# Nanobody substitutions against a DUF2007 domain-containing protein

The target is a DUF2007 domain-containing protein from Flavobacteriales.

Target sequence: MAELVTIAEFDNVNQAHVLKARLQSEGIRVYLLNENLNSILPGAFSMVKVQVDLNDSFRAMDVLYEE

Starting nanobody, numbered sequentially rather than by an antibody scheme: ELQLVESGGGLVQAGGSLTVSCAASGFTLSNAHSGWSRQAPGKERELVAMIFVRGLILYADTVEGRFTISRDNAKNTLYLQMNSLKPEDTAMYYCVARPRRRRRRRGEDKRYWGQGTQVTVSG

In silico complex, binder last:
């Protein structure tokens, strides 16, 4: 059973997509949350959440901290 | 040799509190992603709390607000403080860590696990 966890949040959707691309290049499935809410509910959520499977969280965090 | 040793498990009444510990040797916890998993009888192992290099902390939804993960770098020990315990928290609790490597290889996912400590919540 998989559970999604948020590993990063961005107020710029382009930054969320950049991280998504980095994670996907490592073979990690990525989900973006709230990318539609900013356009539908003005003043609601400004943060796009980058989520991965809980079981991928260690590998995903290695990618985030790697240069 | 890398080793993780859990302790502090036991029997506790529903609504009670318990802290489990994980002593690490062979690597430095502050330079590792680490956390706690649990496995109840007949269920898959699930990660419940994690603390990452540079301090980001994540919790599974089922424990958020009740469990607190912390790390004592001087003792090289990871803790999980469990409050408001429920019978469904009954499980073998495992420490898990992924030490940071000097050079990460693509797709590498080497995790180290402890032997586990049993937590039983009666209620």
């Amino acid at each position: 059973m998989a559970e999604l966890v948020t590993i990063a949040e961005f107020d710029n959707v382009n930054q969320a997509h950049v991280l998504k691309a980095r994670l996907q290049s490592e073979g990690i499935r990525v989900y973006l949350l709230n990318e539609n809410l900013n356009s539908i509910l003005p003043g609601a959520f400004s943060m796009v959440k980058v989520q991965v499977d809980l079981n991928d969280s260690f590998r995903a965090m290695d990618v985030l901290y790697e240069e | 040799e890398l080793q993780l040793v859990e302790s502090g498990g036991g029997l506790v009444q529903a609504g009670g509190s318990l802290t489990v510990s994980c002593a690490a040797s062979g690597f430095t916890l502050s330079n590792a992603h680490s956390g706690w998993s649990r496995q109840a009888p007949g269920k898959e192992r699930e990660l419940v709390a994690m603390i990452f290099v540079r301090g980001l902390i994540l919790y599974a939804d089922t424990v958020e607000g009740r469990f607190t993960i912390s790390r004592d770098n001087a003792k090289n020990t990871l803790y999980l403080q469990m409050n408001s315990l429920k019978p469904e928290d009954t499980a073998m609790y495992y420490c898990v860590a992924r030490p940071r490597r000097r050079r990460r290889r693509r797709g590498e996912d080497k995790r180290y696990w402890g032997q586990g400590t049993q937590v039983t919540v009666s209620g």

Every structure and change in binding described here is a prediction, not a measurement.

## 1. His33Thr

The binder's His33 lies in CDR1, the first binding loop. Its contacts are unknown because the starting design cannot be placed reliably on the target. How is a smaller threonine expected to compare?

Binding is likely impaired, so the starting design stays. The variant has no reliable placement either, leaving no contacts to explain the result.

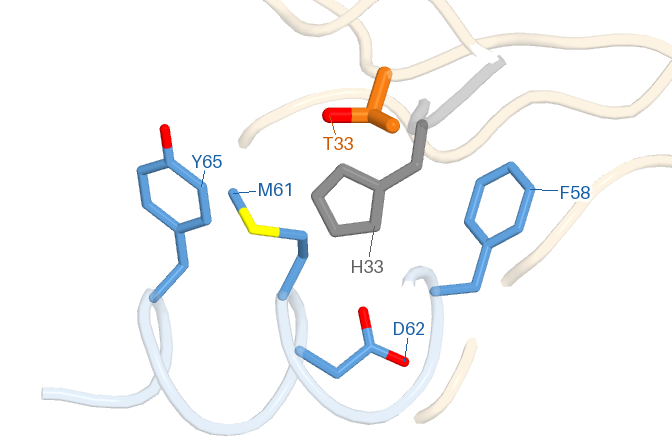
His33Thr, with the old side chain in gray, the new one in orange, and the target's Phe58, Met61, Asp62 and Tyr65 in blue. The close-ups each come from a single predicted structure, whose polar contacts are dashed; the text goes by what most predictions agree on, which may be fewer bonds.

## 2. Arg106Gly

The binder's Arg106, in CDR3, likewise has no known partners. Is binding enhanced when glycine removes its side chain?

No, predicted binding is diminished, and arginine stays. The placement remains uncertain, so a lost charge interaction or a floppier loop can only be guesses at the cause.

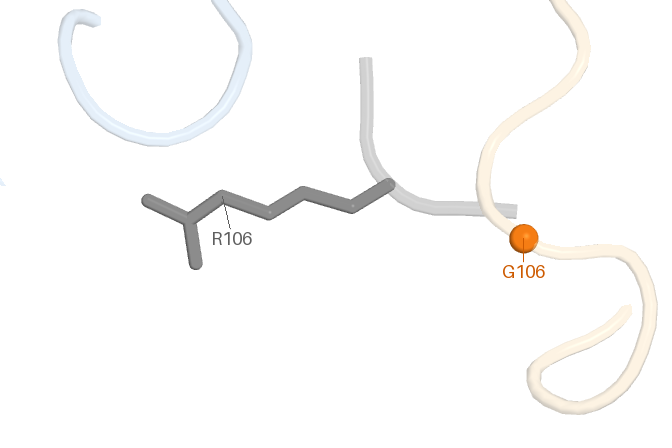
Arg106Gly, with the old binder laid onto the new pose and no target residue close enough to draw.

## 3. Phe52Ser

In the binder's CDR2, Phe52 is a bulky aromatic residue whose contacts are also unresolved. Is a small, polar serine good or bad news?

Good news: predicted binding rises, and this variant becomes the best design so far. The nanobody now has a credible placement, with Ser52 resting against the target's Met61 and Tyr65 and hydrogen bonding to that tyrosine. Phenylalanine may have been too large to let the surfaces meet.

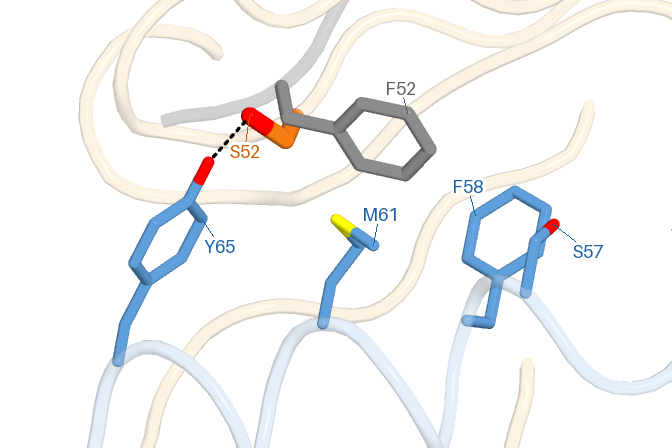
Phe52Ser beside the target's Ser57, Phe58, Met61 and Tyr65.

## 4. Arg54Met

With Ser52 in place, the binder's Arg54 in CDR2 leans on the target's Tyr65. Would uncharged methionine make the binder better?

Probably not; predicted binding looks unchanged, and arginine is kept. Methionine meets the same tyrosine, suggesting that a flexible chain can supply this contact without a positive charge.

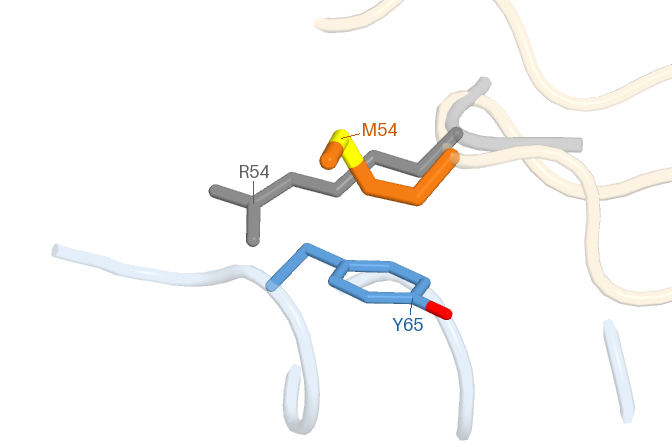
Arg54Met next to the target's Tyr65.

## 5. Arg54Glu

Glutamate reverses the charge of that same binder arginine beside the target's Tyr65. True or false: would this variant outperform the best design so far?

False, the two are predicted to tie, so Arg54 remains. Glu54 still touches Tyr65, although the binder's His33 and Ser52 lose their contacts with it. Charge seems unimportant here, and the contacts don't explain why those losses are tolerated.

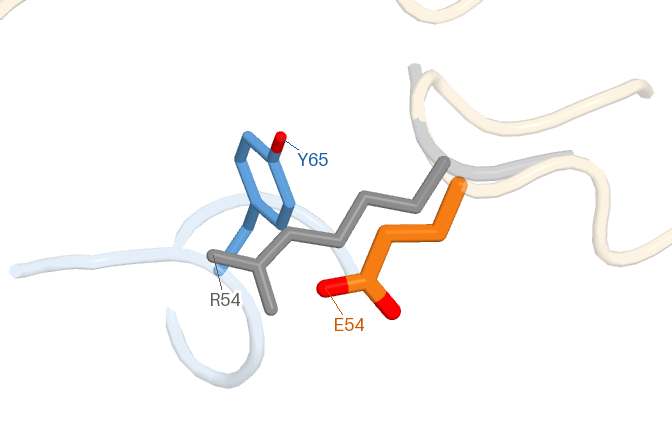
Arg54Glu alongside the target's Tyr65.

## 6. Tyr59Asn

The binder's Tyr59, in CDR2, only grazes the target's Glu3, Val5 and Leu54. Would a smaller asparagine be a gain or a loss?

Neither, by the prediction, and tyrosine stays. Asparagine brushes the same residues just as lightly, so the ring probably adds little to the interface.

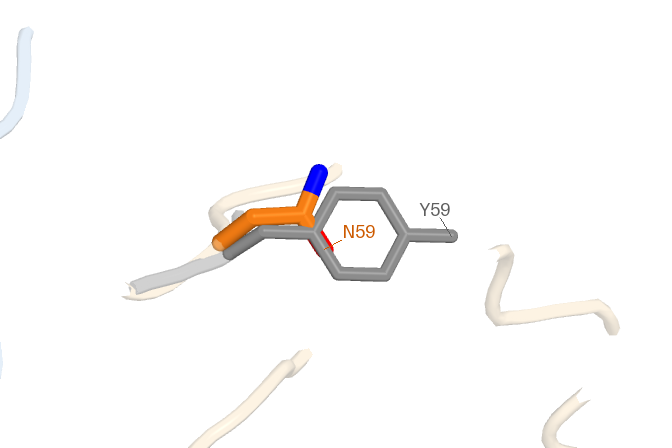
Tyr59Asn, with no target residue near enough to be shown.

## 7. Met50Asn

The binder's Met50, also in CDR2, sits against Ser57, Phe58 and Met61 on a target helix. What should we expect from a shorter, polar asparagine?

Binding is likely impaired, and the substitution is dropped. Asn50 hydrogen bonds to Ser57 and still touches Phe58, but no longer reaches Met61. The binder's Leu47 and Leu56 also lose Phe58 and Met61, respectively.

New contacts appear from the binder's Leu58 to Met61 and from its Arg111 to the backbone of the target's Asn55. Apparently these cannot repay the lost hydrophobic packing.

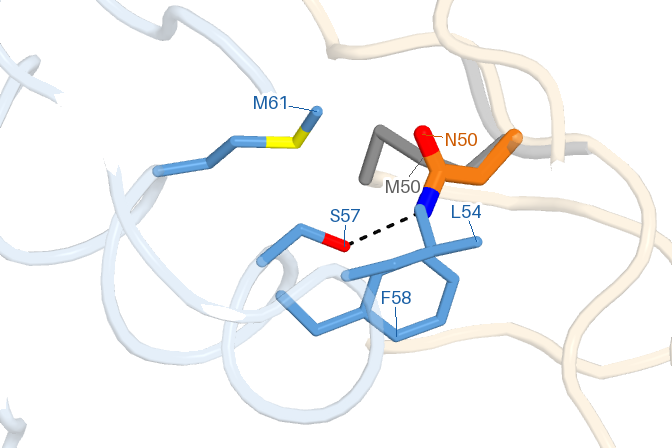
Met50Asn among the target's Leu54, Ser57, Phe58 and Met61.

## 8. Met50Phe

Phenylalanine puts an aromatic ring where the binder's Met50 meets the target's Ser57, Phe58 and Met61. Does it enhance binding?

Yes, computed binding is enhanced, and Phe50 joins Ser52 in the best design so far. The ring touches the same target residues as methionine, but its broad, rigid surface may fill the space more snugly. Together with the asparagine result, this suggests a preference for nonpolar bulk.

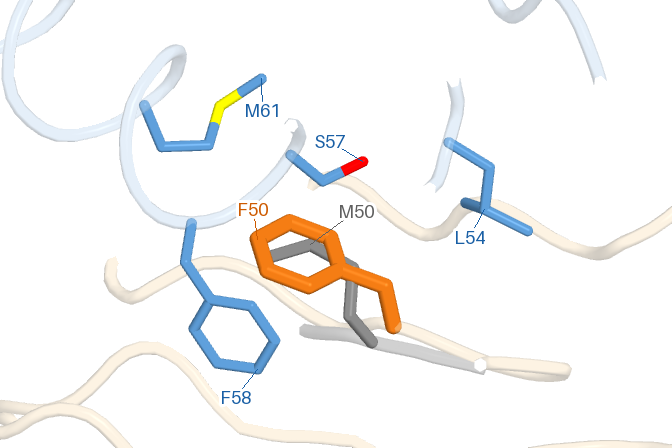
Met50Phe with the target's Leu54, Ser57, Phe58 and Met61.

## 9. Leu58Arg

The binder's Leu58, in CDR2, rests on Val5 in a target strand. What would a long, charged arginine mean for binding?

Very bad news: predicted binding suffers greatly, and leucine stays. The nanobody can no longer be placed with confidence, so its new contacts are unknown. A plausible cause is the cost of pulling a charged group out of water to sit against a nonpolar valine.

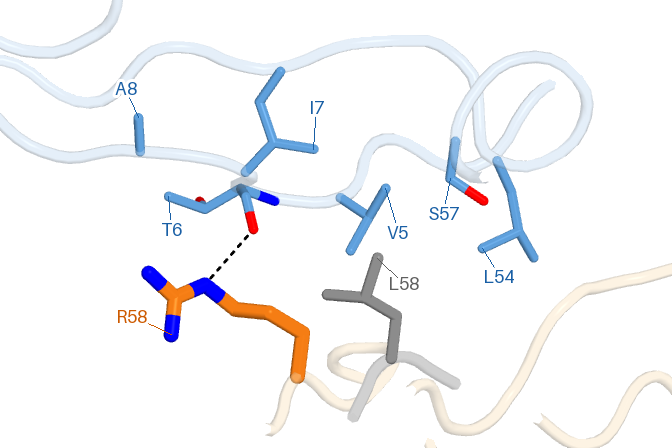
Leu58Arg near the target's Val5, Thr6, Ile7, Ala8, Leu54 and Ser57.

## 10. Arg54Tyr

The binder's Arg54 still lies against the target's Tyr65. Would a tyrosine here make the binder better?

Probably not; modelled binding looks worse, so arginine is retained. Tyr54 keeps the contact, and the binder's Arg104 gains one with the target's Glu66. However, the binder's Ser52 lets go of Tyr65, and its His33 loses a hydrogen bond to the target's Asp62.

Since flexible methionine and glutamate are tolerated, a rigid ring may be harder to accommodate. The Ser52 losses alone are no explanation, because they also occur with glutamate.

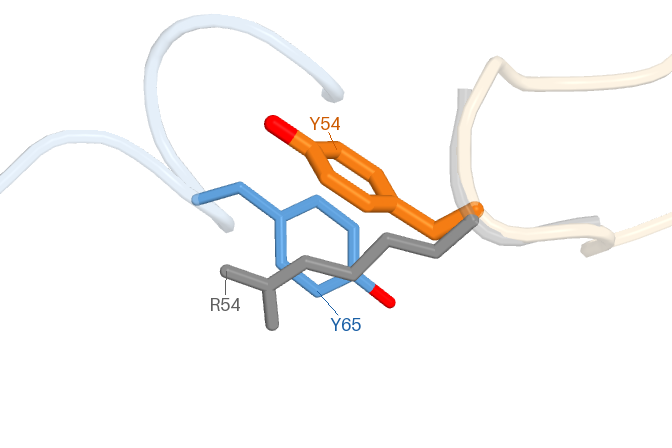
Arg54Tyr beside the target's Tyr65.

## 11. Arg111His

In CDR3, the binder's Arg111 lies against the target's Phe58. Is it true or false that histidine here would beat the best design so far?

False, it is predicted to underperform, and Arg111 stays. Histidine still meets Phe58, but the binder's Asp61 and Asp109 stop packing against the target's Glu3 and Arg59, respectively. The shorter side chain may alter how the whole nanobody sits.

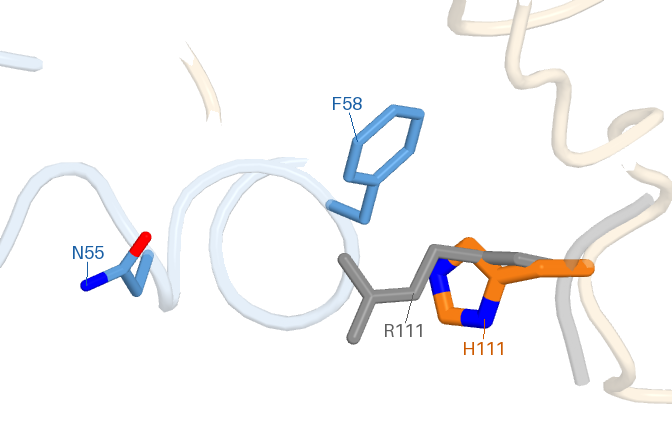
Arg111His with the target's Asn55 and Phe58.

## 12. Arg100Asn

The binder's Arg100, in CDR3, makes only glancing contact with the target's Tyr65. Is asparagine a gain or a loss?

Neither is predicted, so the substitution is not kept. Asn100 has no lasting target contact. The binder's His33 loses its hydrogen bond to the target's Asp62, while its Arg98 trades packing against Asp62 for a hydrogen bond to the backbone of the target's Phe58. Arg100 seems to contribute little.

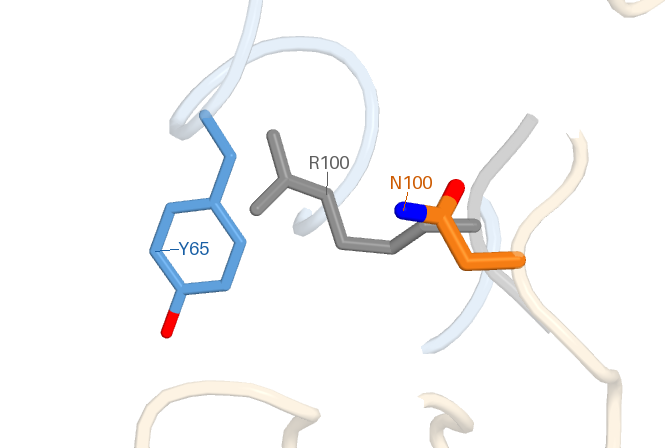
Arg100Asn near the target's Tyr65.

## 13. Arg111Ile

Isoleucine offers a branched, nonpolar side chain where the binder's Arg111 meets the target's Phe58. How is it expected to compare with the best design so far?

Binding is likely impaired by a large margin, and arginine stays. Ile111 still touches Phe58, while the hydrogen bond from the binder's His33 to the target's Asp62 disappears. Arg100Asn loses that bond harmlessly, so the contacts don't explain so steep a fall. Both substitutions at 111 suggest that arginine's reach or charge matters.

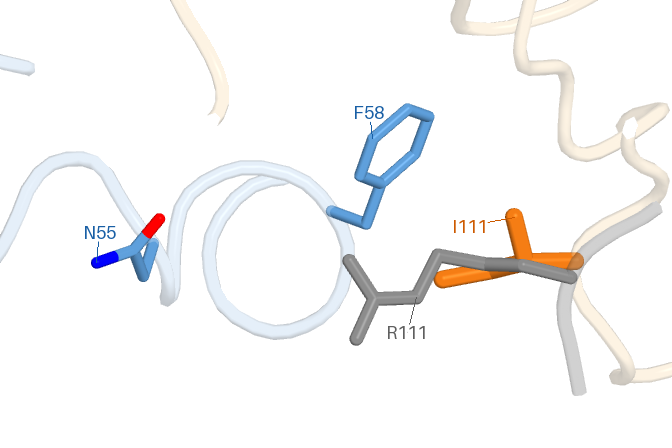
Arg111Ile alongside the target's Asn55 and Phe58.

## 14. Glu108Tyr

The binder's Glu108, in CDR3, just brushes the target's Arg59. Is binding enhanced by tyrosine?

No, predicted binding is essentially unaltered, and glutamate remains. Tyr108 finds no steady partner. Elsewhere, the binder's Arg111 gains a hydrogen bond to the target's Asn55 backbone, while its Asp61 and Arg98 lose packing against the target's Glu3 and Asp62. Position 108 appears peripheral.

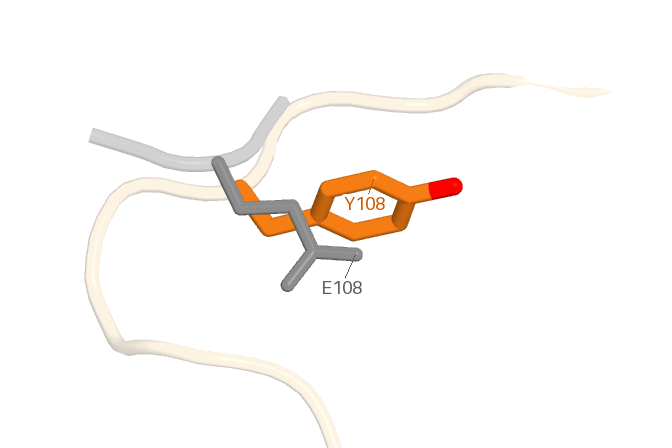
Glu108Tyr, with no target residue close enough to appear.

## 15. Arg100Phe

Phenylalanine replaces the binder's Arg100, which only skims the target's Tyr65. Is that good or bad news for binding?

Good news: predicted binding rises, making this the best design so far. Phe100 settles against the target's Asp62 and Tyr65. The binder's Arg102 gains a salt bridge to the target's Glu67, though its Arg98 stops packing against Asp62. The ring probably covers surface that neither arginine nor asparagine uses well.

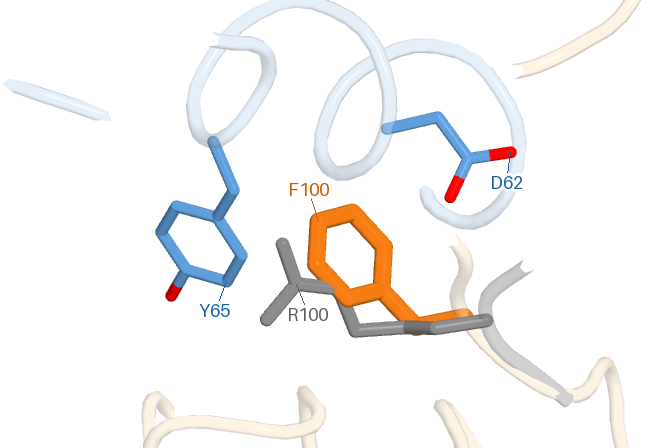
Arg100Phe beside the target's Asp62 and Tyr65.

## 16. His33Thr

In this background, the binder's His33 touches the target's Phe58, Met61 and Tyr65 and hydrogen bonds to its Asp62. Would threonine make the binder better here?

Probably not; predicted binding looks far worse, and histidine stays. The variant has no trustworthy placement. Threonine is probably too short to replace a ring that supplies both packing and a hydrogen bond.

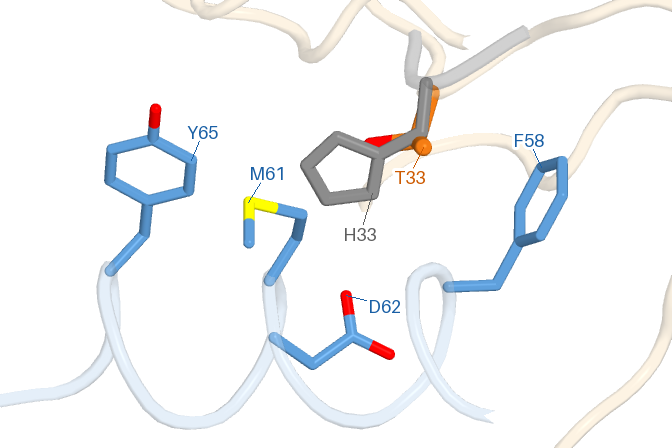
His33Thr among the target's Phe58, Met61, Asp62 and Tyr65.

## The design and its target

The best design overall carries Met50Phe, Phe52Ser and Arg100Phe. It is predicted to bind far better than the start, with moderate confidence in the modelled interface.

Final sequence: ELQLVESGGGLVQAGGSLTVSCAASGFTLSNAHSGWSRQAPGKERELVAFISVRGLILYADTVEGRFTISRDNAKNTLYLQMNSLKPEDTAMYYCVARPFRRRRRRGEDKRYWGQGTQVTVSG

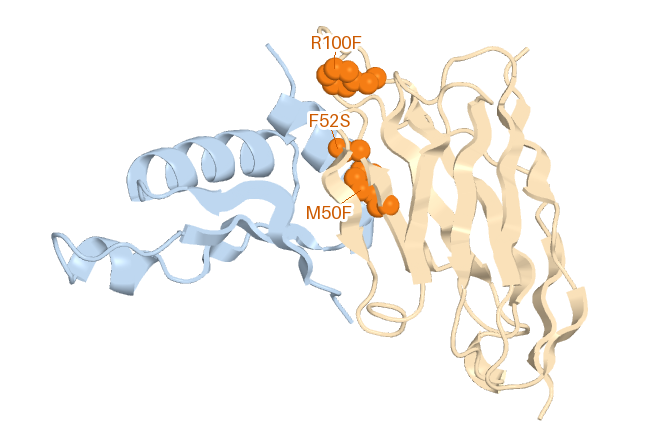
The whole final complex, with the target in pale blue, the binder in pale orange and the side chains that differ from the start as orange spheres.

The predictions favor a binder that covers the target's helical face of Phe58, Met61, Asp62 and Tyr65. On the nanobody, that means a large hydrophobic side chain at 50, a small hydrogen bonding one at 52, an aromatic ring at 100, histidine at 33 and arginine at 111. The binder's Leu47, Leu56 and Leu58 extend the nonpolar contact.

Salt bridges accompany this packing: the binder's Arg98, Arg102 and Arg104 pair with acidic target residues, and its Asp109 with the target's Arg59, although no variant tests them individually. The binder's Arg106 hydrogen bonds to the backbone of the target's Ser25.

Binder positions 59 and 108 tolerate the substitutions tried, and 54 accepts flexible side chains regardless of charge. The predictions favor avoiding bulky rings at 52 and 54, a short polar residue at 50, arginine at 58, and shorter replacements for His33, Arg106 or Arg111.